# Shaping a nanobody against a plasmid stabilization protein

The target is a plasmid stabilization system protein from Hyphomicrobiales, possibly a single domain of it. The site is largely helical and rich in acidic side chains, with some nonpolar and strand residues alongside.

Target sequence: MKYTVLFSDDAEEDVAELLEYLVPAAGEKVAKRYVDRLIDYCYSFETFPERGVFSNKRPGLRLVGYRRKATIAFQVKGDVVVIARIFHRGRNIDFGDASSDLD

Starting nanobody: EVQLVESGGRLVRTGGSLRLSCAASGYTSSLRSMGWFRQAPGKEREVVAAISPLGLNTWYADSVKGRFTISRDNAKNTVYLQMNSLKPEDTAVYYCARPASRRSDWTPEESYAYWGQGTQVTVSS

Modelled complex:
Amino acid sequence: MKYTVLFSDDAEEDVAELLEYLVPAAGEKVAKRYVDRLIDYCYSFETFPERGVFSNKRPGLRLVGYRRKATIAFQVKGDVVVIARIFHRGRNIDFGDASSDLD
Amino acid sequence: EVQLVESGGRLVRTGGSLRLSCAASGYTSSLRSMGWFRQAPGKEREVVAAISPLGLNTWYADSVKGRFTISRDNAKNTVYLQMNSLKPEDTAVYYCARPASRRSDWTPEESYAYWGQGTQVTVSS
């Protein structure tokens, strides 16, 4: 079975913010590559979307990590996967941990 | 400060097609949602289409659904409006616009802080 993967408006804003955060730390080329791969990973949920762990905060909301920098919050609703939020795991504005995990 | 310049407006016949471009300049690598508006003579400016910061989500006014397509190329800092099956009632000045803040509502004109000068589209019988 193949699911339709959709990004919420908030999730797209989260990715745009993550890109903006990463550019000073890693340069534009590296930051864009990371974000493109993160987006591709989200689209891979079209198959086998039952991954990660359930959140305590919302029924049906799942959380999965991406390369130690981001947490993807998503729901599976019928044949649709909704990417609800993308949270940054690195330190707030701190350059260290976010850059070291890009490769 | 972001500057927006629309281009591509011209005279076309009913049933014709036209692509508008909105080039952004004077900004850094900050991505925002974007909107296309239009204003016909004697009418209020109205939202036509909107697109999310990465281009993964779009919105269309009912009057243009299935005929117009909004897209963006972030490498070129450009947003497009492909207009097909044009009708005389599509005649207007078309504006692109950008909100001041993230997570703004896409349809209220008041959400948008930066506007281009507009490009005239005229659809003849």
């Amino acid at each position: 079975m193949k699911y339709t993967v959709l990004f919420s408006d908030d999730a797209e804003e989260d990715v745009a913010e993550l890109l903006e955060y990463l550019v000073p730390a890693a340069g534009e080329k590296v930051a864009k590559r990371y974000v493109d791969r993160l987006i591709d990973y989200c689209y891979s949920f079209e198959t086998f979307p039952e991954r990660g762990v359930f959140s305590n905060k919302r029924p049906g909301l799942r959380l999965v990590g991406y390369r130690r920098k981001a947490t993807i919050a998503f729901q599976v609703k019928g044949d649709v996967v909704v990417i609800a939020r993308i949270f940054h795991r690195g330190r707030n504005i701190d350059f260290g941990d976010a850059s070291s995990d890009l490769d | 400060e972001v500057q927006l310049v629309e281009s591509g407006g011209r005279l076309v016949r009913t049933g014709g097609s036209l692509r508008l471009s909105c080039a952004a300049s004077g900004y850094t690598s900050s991505l925002r949602s974007m909107g296309w508006f239009r204003q016909a003579p004697g009418k209020e400016r109205e939202v036509v289409a909107a697109i999310s910061p990465l281009g993964l989500n779009t919105w269309y006014a009912d009057s243009v659904k299935g005929r117009f397509t909004i897209s963006r190329d972030n490498a070129k800092n450009t947003v497009y409006l492909q207009m097909n099956s044009l009708k005389p009632e599509d005649t207007a000045v078309y504006y692109c616009a950008r909100p001041a803040s993230r997570r703004s509502d896409w349809t209220p004109e008041e959400s948008y802080a930066y506007w281009g000068q507009g490009t005239q589209v005229t659809v003849s019988s």

All structures and effects on binding here come from computation, not experiment. Residues are numbered sequentially along each chain, without an antibody scheme. Each design is built from and compared with the reference, the best design so far.

## CDR3 and the acidic helix

What does Arg102→Leu do? The binder's arginine lies against target Glu13, Ala16 and Glu17, forming salt bridges with Glu13 and Glu20. Predicted affinity is about level, and the reference stays. Leucine touches only target Glu17, but binder Arg103 now pairs with target Glu13, which may offset the lost bridges.

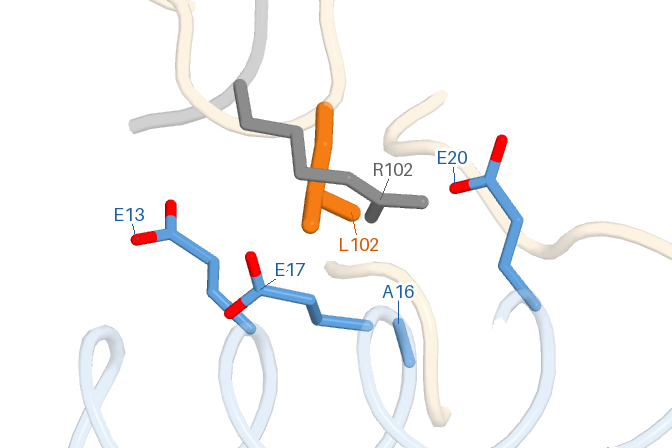
Arg102→Leu beside target Glu13, Ala16, Glu17 and Glu20, with the old side chain gray, the new one orange and target residues blue. Only one of the repeated predictions is pictured each time, with dashes for its possible hydrogen bonds; a bond that most other predictions lack is treated as absent in the text.

How does Arg103→Tyr/Trp106→Arg fare? Binder Arg103 forms salt bridges with target Asp10, Asp14 and Glu17, while Trp106 rests on target Asp9. The pair is expected to hurt. The nanobody shifts, with tyrosine only grazing target Asp10 and the new arginine pairing with Asp9. That bridge probably cannot replace the old charge network.

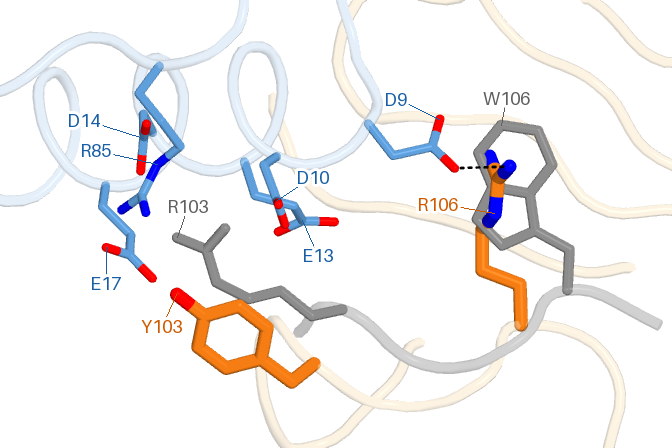
Arg103→Tyr/Trp106→Arg with target Asp9, Asp10, Asp14 and Glu17.

Does Ser101→Gln matter, at a position with no lasting target contact? The prediction hardly moves, and the change is not kept. Glutamine also finds no steady partner, which may explain the result despite some new contacts elsewhere.

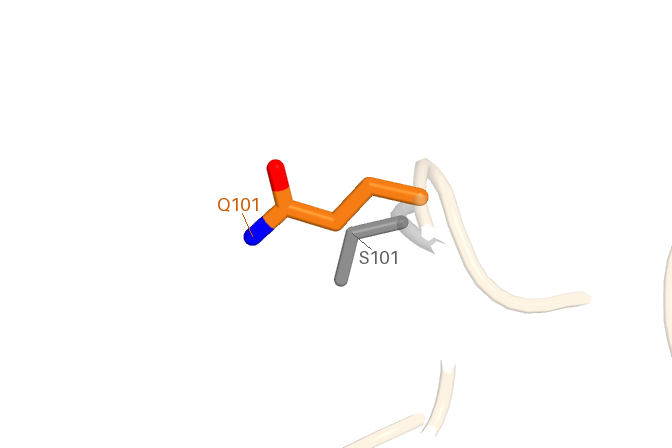
Ser101→Gln, with the old binder overlaid on the new pose.

## CDR2 around target Glu12

What follows from Ser52→Tyr, where serine hydrogen-bonds to target Glu12? Predicted affinity increases, and this design becomes the reference. Tyrosine hydrogen-bonds to target Asp9 and lies against both Asp9 and Glu12, while binder Trp106 loses its contact there. The ring probably helps by covering more surface while still offering a hydroxyl.

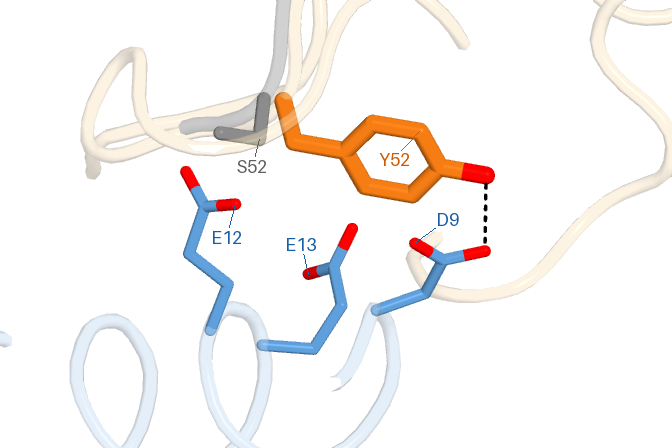
Ser52→Tyr with target Asp9, Glu12 and Glu13.

With Tyr52 in place, what about Pro53→Trp? The proline sits against target Glu13 and Ala16. The predicted loss is large. No reliable bound arrangement emerges, so contacts cannot explain it, but proline's compact, rigid ring may be needed to shape the loop.

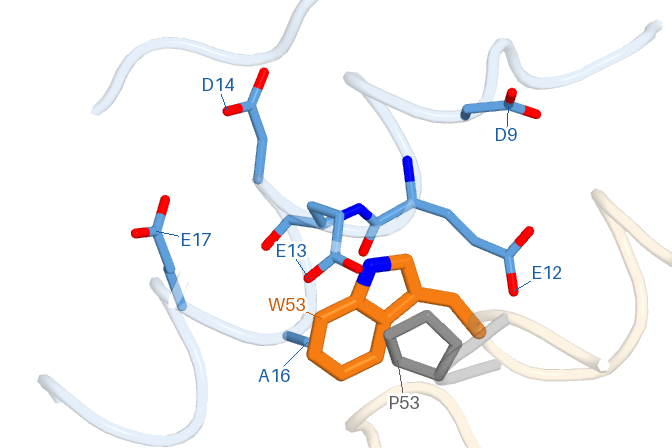
Pro53→Trp overlaid on the earlier design's pose, near target Glu12, Glu13 and Ala16.

How does Gly55→Lys play out? The glycine backbone hydrogen-bonds to target Glu12. Predicted affinity decreases sharply, and the nanobody cannot be placed with confidence. Although lysine complements an acidic surface in charge, this turn may require a backbone shape that glycine adopts more easily.

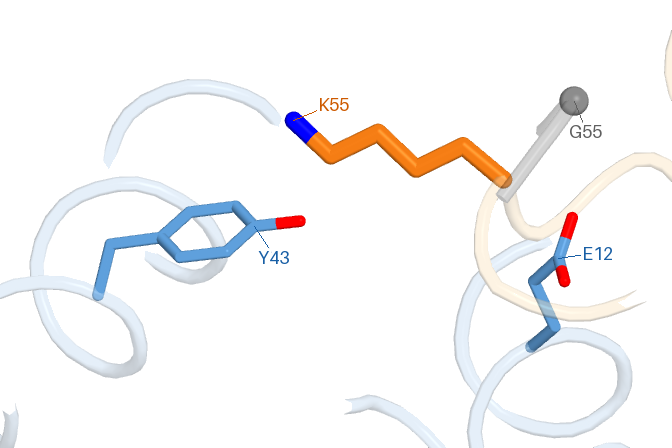
Gly55→Lys overlaid on the earlier design's pose, with target Glu12 and Tyr43.

## CDR1 near target Leu19

What comes of Leu31→Asp, where leucine touches target Leu19? The predicted effect is roughly neutral, so the reference stands. Aspartate just brushes target Ala16, and binder Ser30 loses its hydrogen bond to target Glu20. Tolerance of such a different side chain suggests that this position contributes little.

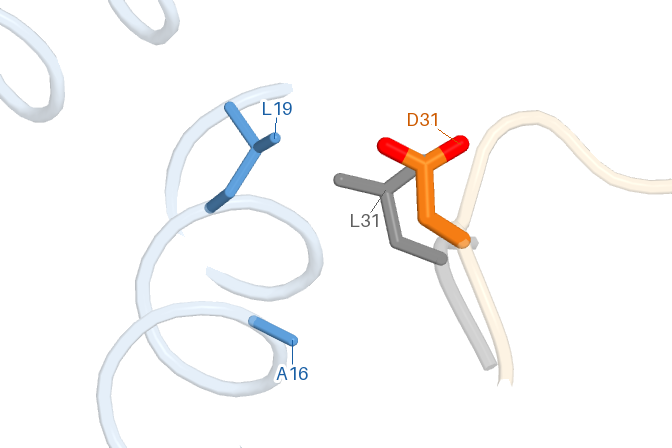
Leu31→Asp with target Ala16 and Leu19.

## CDR2 and CDR3 along the strand and helix

What does Leu54→Ile/Asn57→Arg do? Binder Leu54 contacts target Glu12 and Val15, and both old residues hydrogen-bond to Glu12 through their backbones. Asparagine also makes a side-chain bond to target Glu12 and bonds to the Phe7 backbone. The predicted effect is strongly negative, with no dependable pose. Either isoleucine's branching or arginine's length could disturb this network.

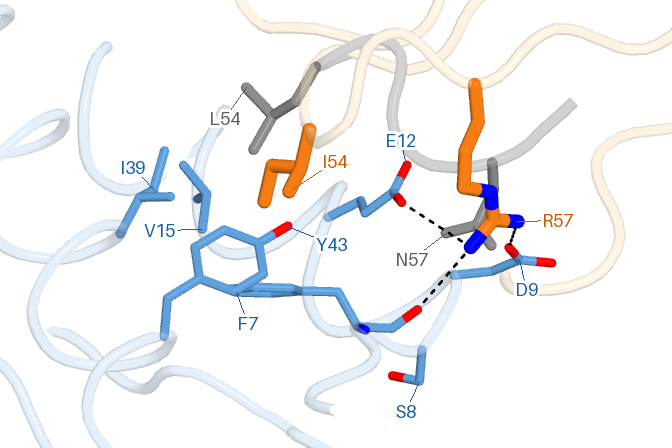
Leu54→Ile/Asn57→Arg with target Phe7, Glu12, Val15 and Ile39.

And Tyr52→Arg/Arg102→Leu? The tyrosine covers target Asp9 and Glu12, while the old arginine bridges to target Glu13 and Glu20. Together the changes are expected to hurt greatly. The nanobody moves, bringing Arg52 to target Asp36 and Asp40, and Leu102 to target Tyr43. Relocating the positive charge may draw it toward a different acidic patch.

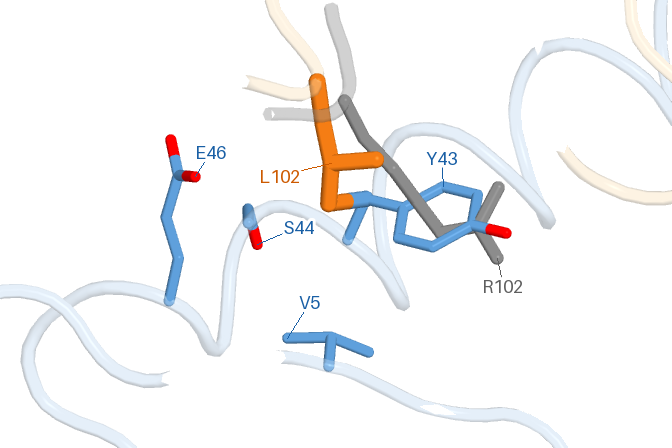
Arg102→Leu, with the old binder overlaid on the new pose, near target Val5, Tyr43, Ser44 and Glu46.

How does Pro53→Asn fare at the contact with target Glu13 and Ala16? Predicted affinity falls steeply, and no trustworthy pose results. Asparagine is much smaller than tryptophan, so bulk alone seems an unlikely explanation for both results. The loop may depend on proline's backbone restraint.

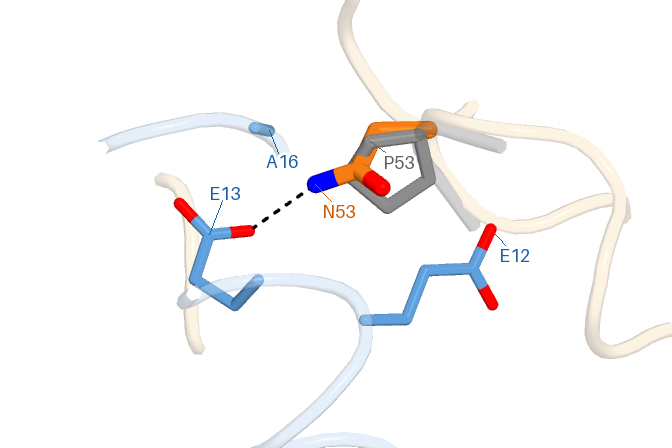
Pro53→Asn with target Glu12, Glu13 and Ala16.

What happens with Tyr52→Ser/Arg102→Met? The old residues supply a hydrogen bond to target Asp9 and salt bridges to Glu13 and Glu20. The result is a predicted loss. Serine bonds to target Glu12 again, and methionine lies along Glu13, Ala16 and Glu17 without charge pairing. Giving up tyrosine probably contributes, though methionine's share is unknown.

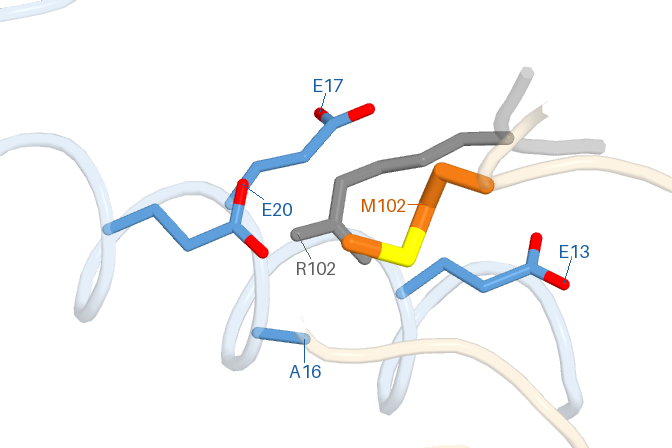
Arg102→Met with target Glu13, Ala16, Glu17 and Glu20.

What is the effect of Asn57→Lys, given asparagine's bonds to target Glu12 and the Phe7 backbone? It is expected to hurt badly. Lysine gains a salt bridge to target Asp9 and keeps the backbone bond to Glu12, but loses the other hydrogen bonds, and binder Arg102 switches partners. Precise bonding geometry seems to matter more here than added charge.

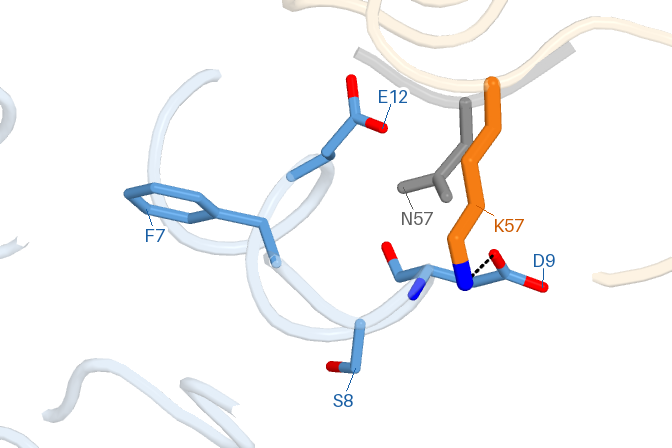
Asn57→Lys with target Phe7, Ser8, Asp9 and Glu12.

Where does Arg102→Leu/Ala113→Gly lead? The arginine pairs with target Glu13 and Glu20, while the alanine has no stable target contact. This is a predicted gain, and both changes enter the reference. Leucine lies against target Ala16, Glu17 and Glu20, and glycine stays unengaged. Binder Ser29 also reaches target Glu28, and binder Leu54 reaches target Phe7. Leucine alone is about neutral in the starting nanobody, so the gain may involve glycine's flexibility or the presence of Tyr52.

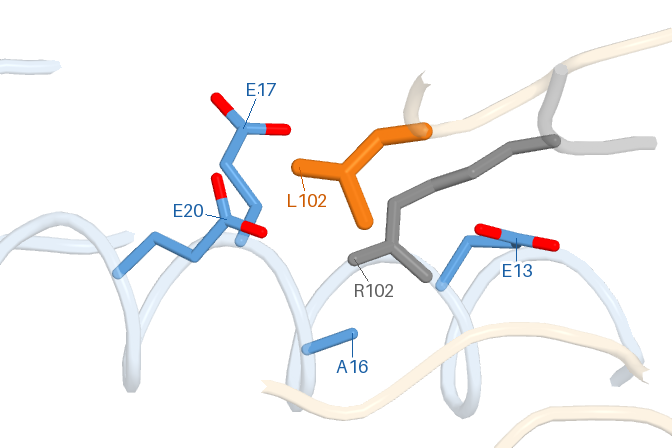
Arg102→Leu with target Glu13, Ala16, Glu17 and Glu20.

## CDR1 near target Glu28

What about Ser29→Leu/Trp106→Ile? The serine touches target Glu28, and the tryptophan by now has no steady partner. The pair is expected to help and is carried into the reference. Leucine nestles among target Leu19, Val23, Glu28 and Lys32, adding a backbone hydrogen bond to Glu28, while isoleucine makes no lasting contact. Covering this partly nonpolar patch is a plausible cause, though neither change is tested alone.

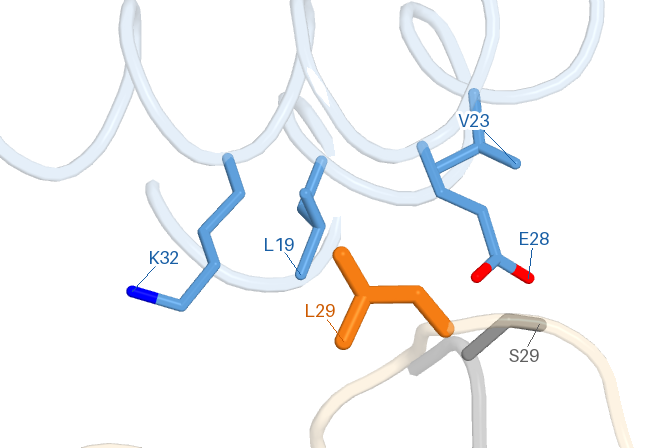
Ser29→Leu with target Leu19, Val23, Glu28 and Lys32.

## The center of the interface

How does Asn57→Lys/Leu102→Ile turn out? The asparagine bonds to target Phe7 and Glu12, and the leucine covers target Ala16, Glu17 and Glu20. A large predicted loss follows. Isoleucine retains those contacts and adds target Glu13, whereas lysine rests on Ser8 and Asp9, keeping only its backbone bond to Glu12. The earlier lysine design points to position 57 as the likelier cause.

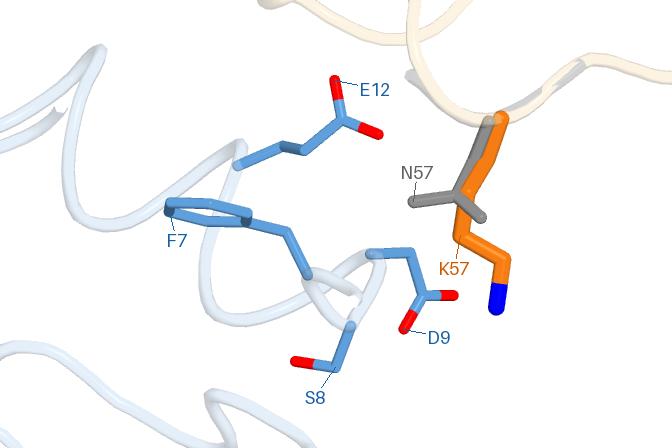
Asn57→Lys with target Phe7, Ser8, Asp9 and Glu12.

What does Pro53→Arg bring? Proline now fits against target Glu12, Glu13 and Ala16. Predicted affinity decreases greatly. Arginine forms salt bridges with target Glu13 and Glu20, but binder Leu29 loses its hold on target Leu19 and Val23 and its bond to Glu28. The new bridges apparently come at the expense of the wider fit.

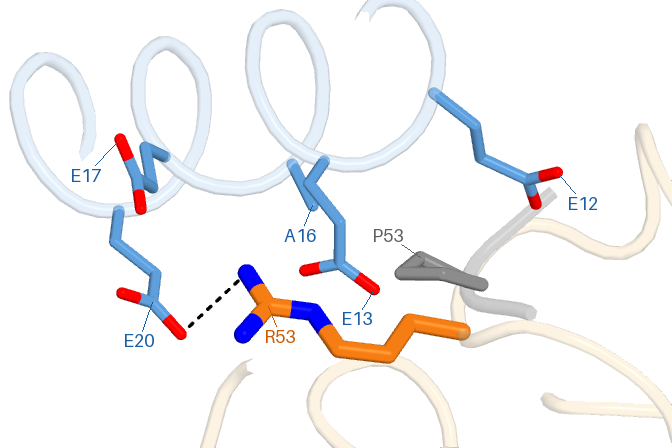
Pro53→Arg with target Glu12, Glu13, Ala16 and Glu20.

What results from Tyr52→Ser/Leu102→Arg, which restores two starting residues? The tyrosine contacts target Asp9 and Glu12, and the leucine contacts Ala16, Glu17 and Glu20. The predicted effect is heavily negative. Serine bonds to target Glu12 and arginine bridges to Glu13, Glu17 and Glu20, yet binder Leu29 parts from target Glu28. Lost packing seems to outweigh the extra charge pairs.

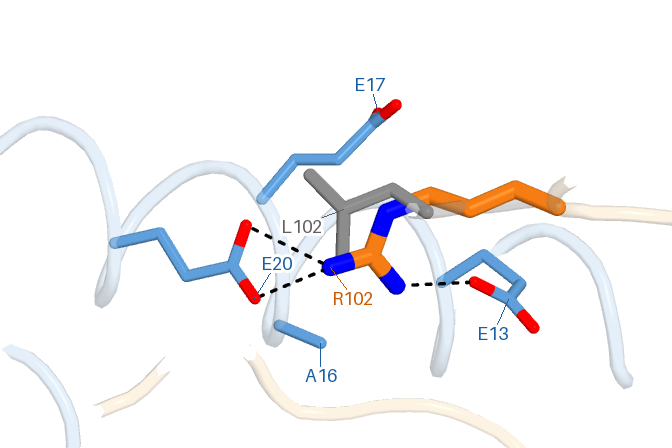
Leu102→Arg with target Glu13, Ala16, Glu17 and Glu20.

## The whole interface

The best design overall carries Ser29→Leu/Ser52→Tyr/Arg102→Leu/Trp106→Ile/Ala113→Gly, a large predicted gain over the start, and its interface is modelled with confidence.

Its sequence: EVQLVESGGRLVRTGGSLRLSCAASGYTLSLRSMGWFRQAPGKEREVVAAIYPLGLNTWYADSVKGRFTISRDNAKNTVYLQMNSLKPEDTAVYYCARPASLRSDITPEESYGYWGQGTQVTVSS

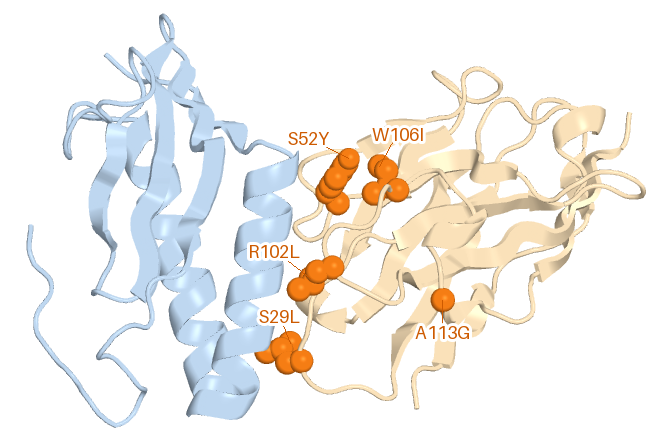
The final complex, with the target pale blue, the binder pale orange and side chains that differ from the start as orange spheres.

The predictions favor a binder whose CDR2 wraps target Glu12 with backbone hydrogen bonds from positions 54 to 57. That loop does best with tyrosine's ring and hydroxyl at 52, rigid proline at 53, glycine at 55 and short, polar asparagine at 57, while its leucines at 54 and 56 cover target Phe7.

On either side, the favored binder has nonpolar Leu29 against target Leu19 and Val23, Leu102 over target Ala16, and positively charged Arg103 paired with target Asp14 and Glu17, although support for these comes from combined changes. Binder positions 31 and 101 appear more tolerant.

The predictions argue against adding positive charge merely because the target is acidic: every design that puts lysine or arginine into CDR2 brings a large predicted loss. They favor preserving that loop's shape and hydrogen bonds while extending close packing around it.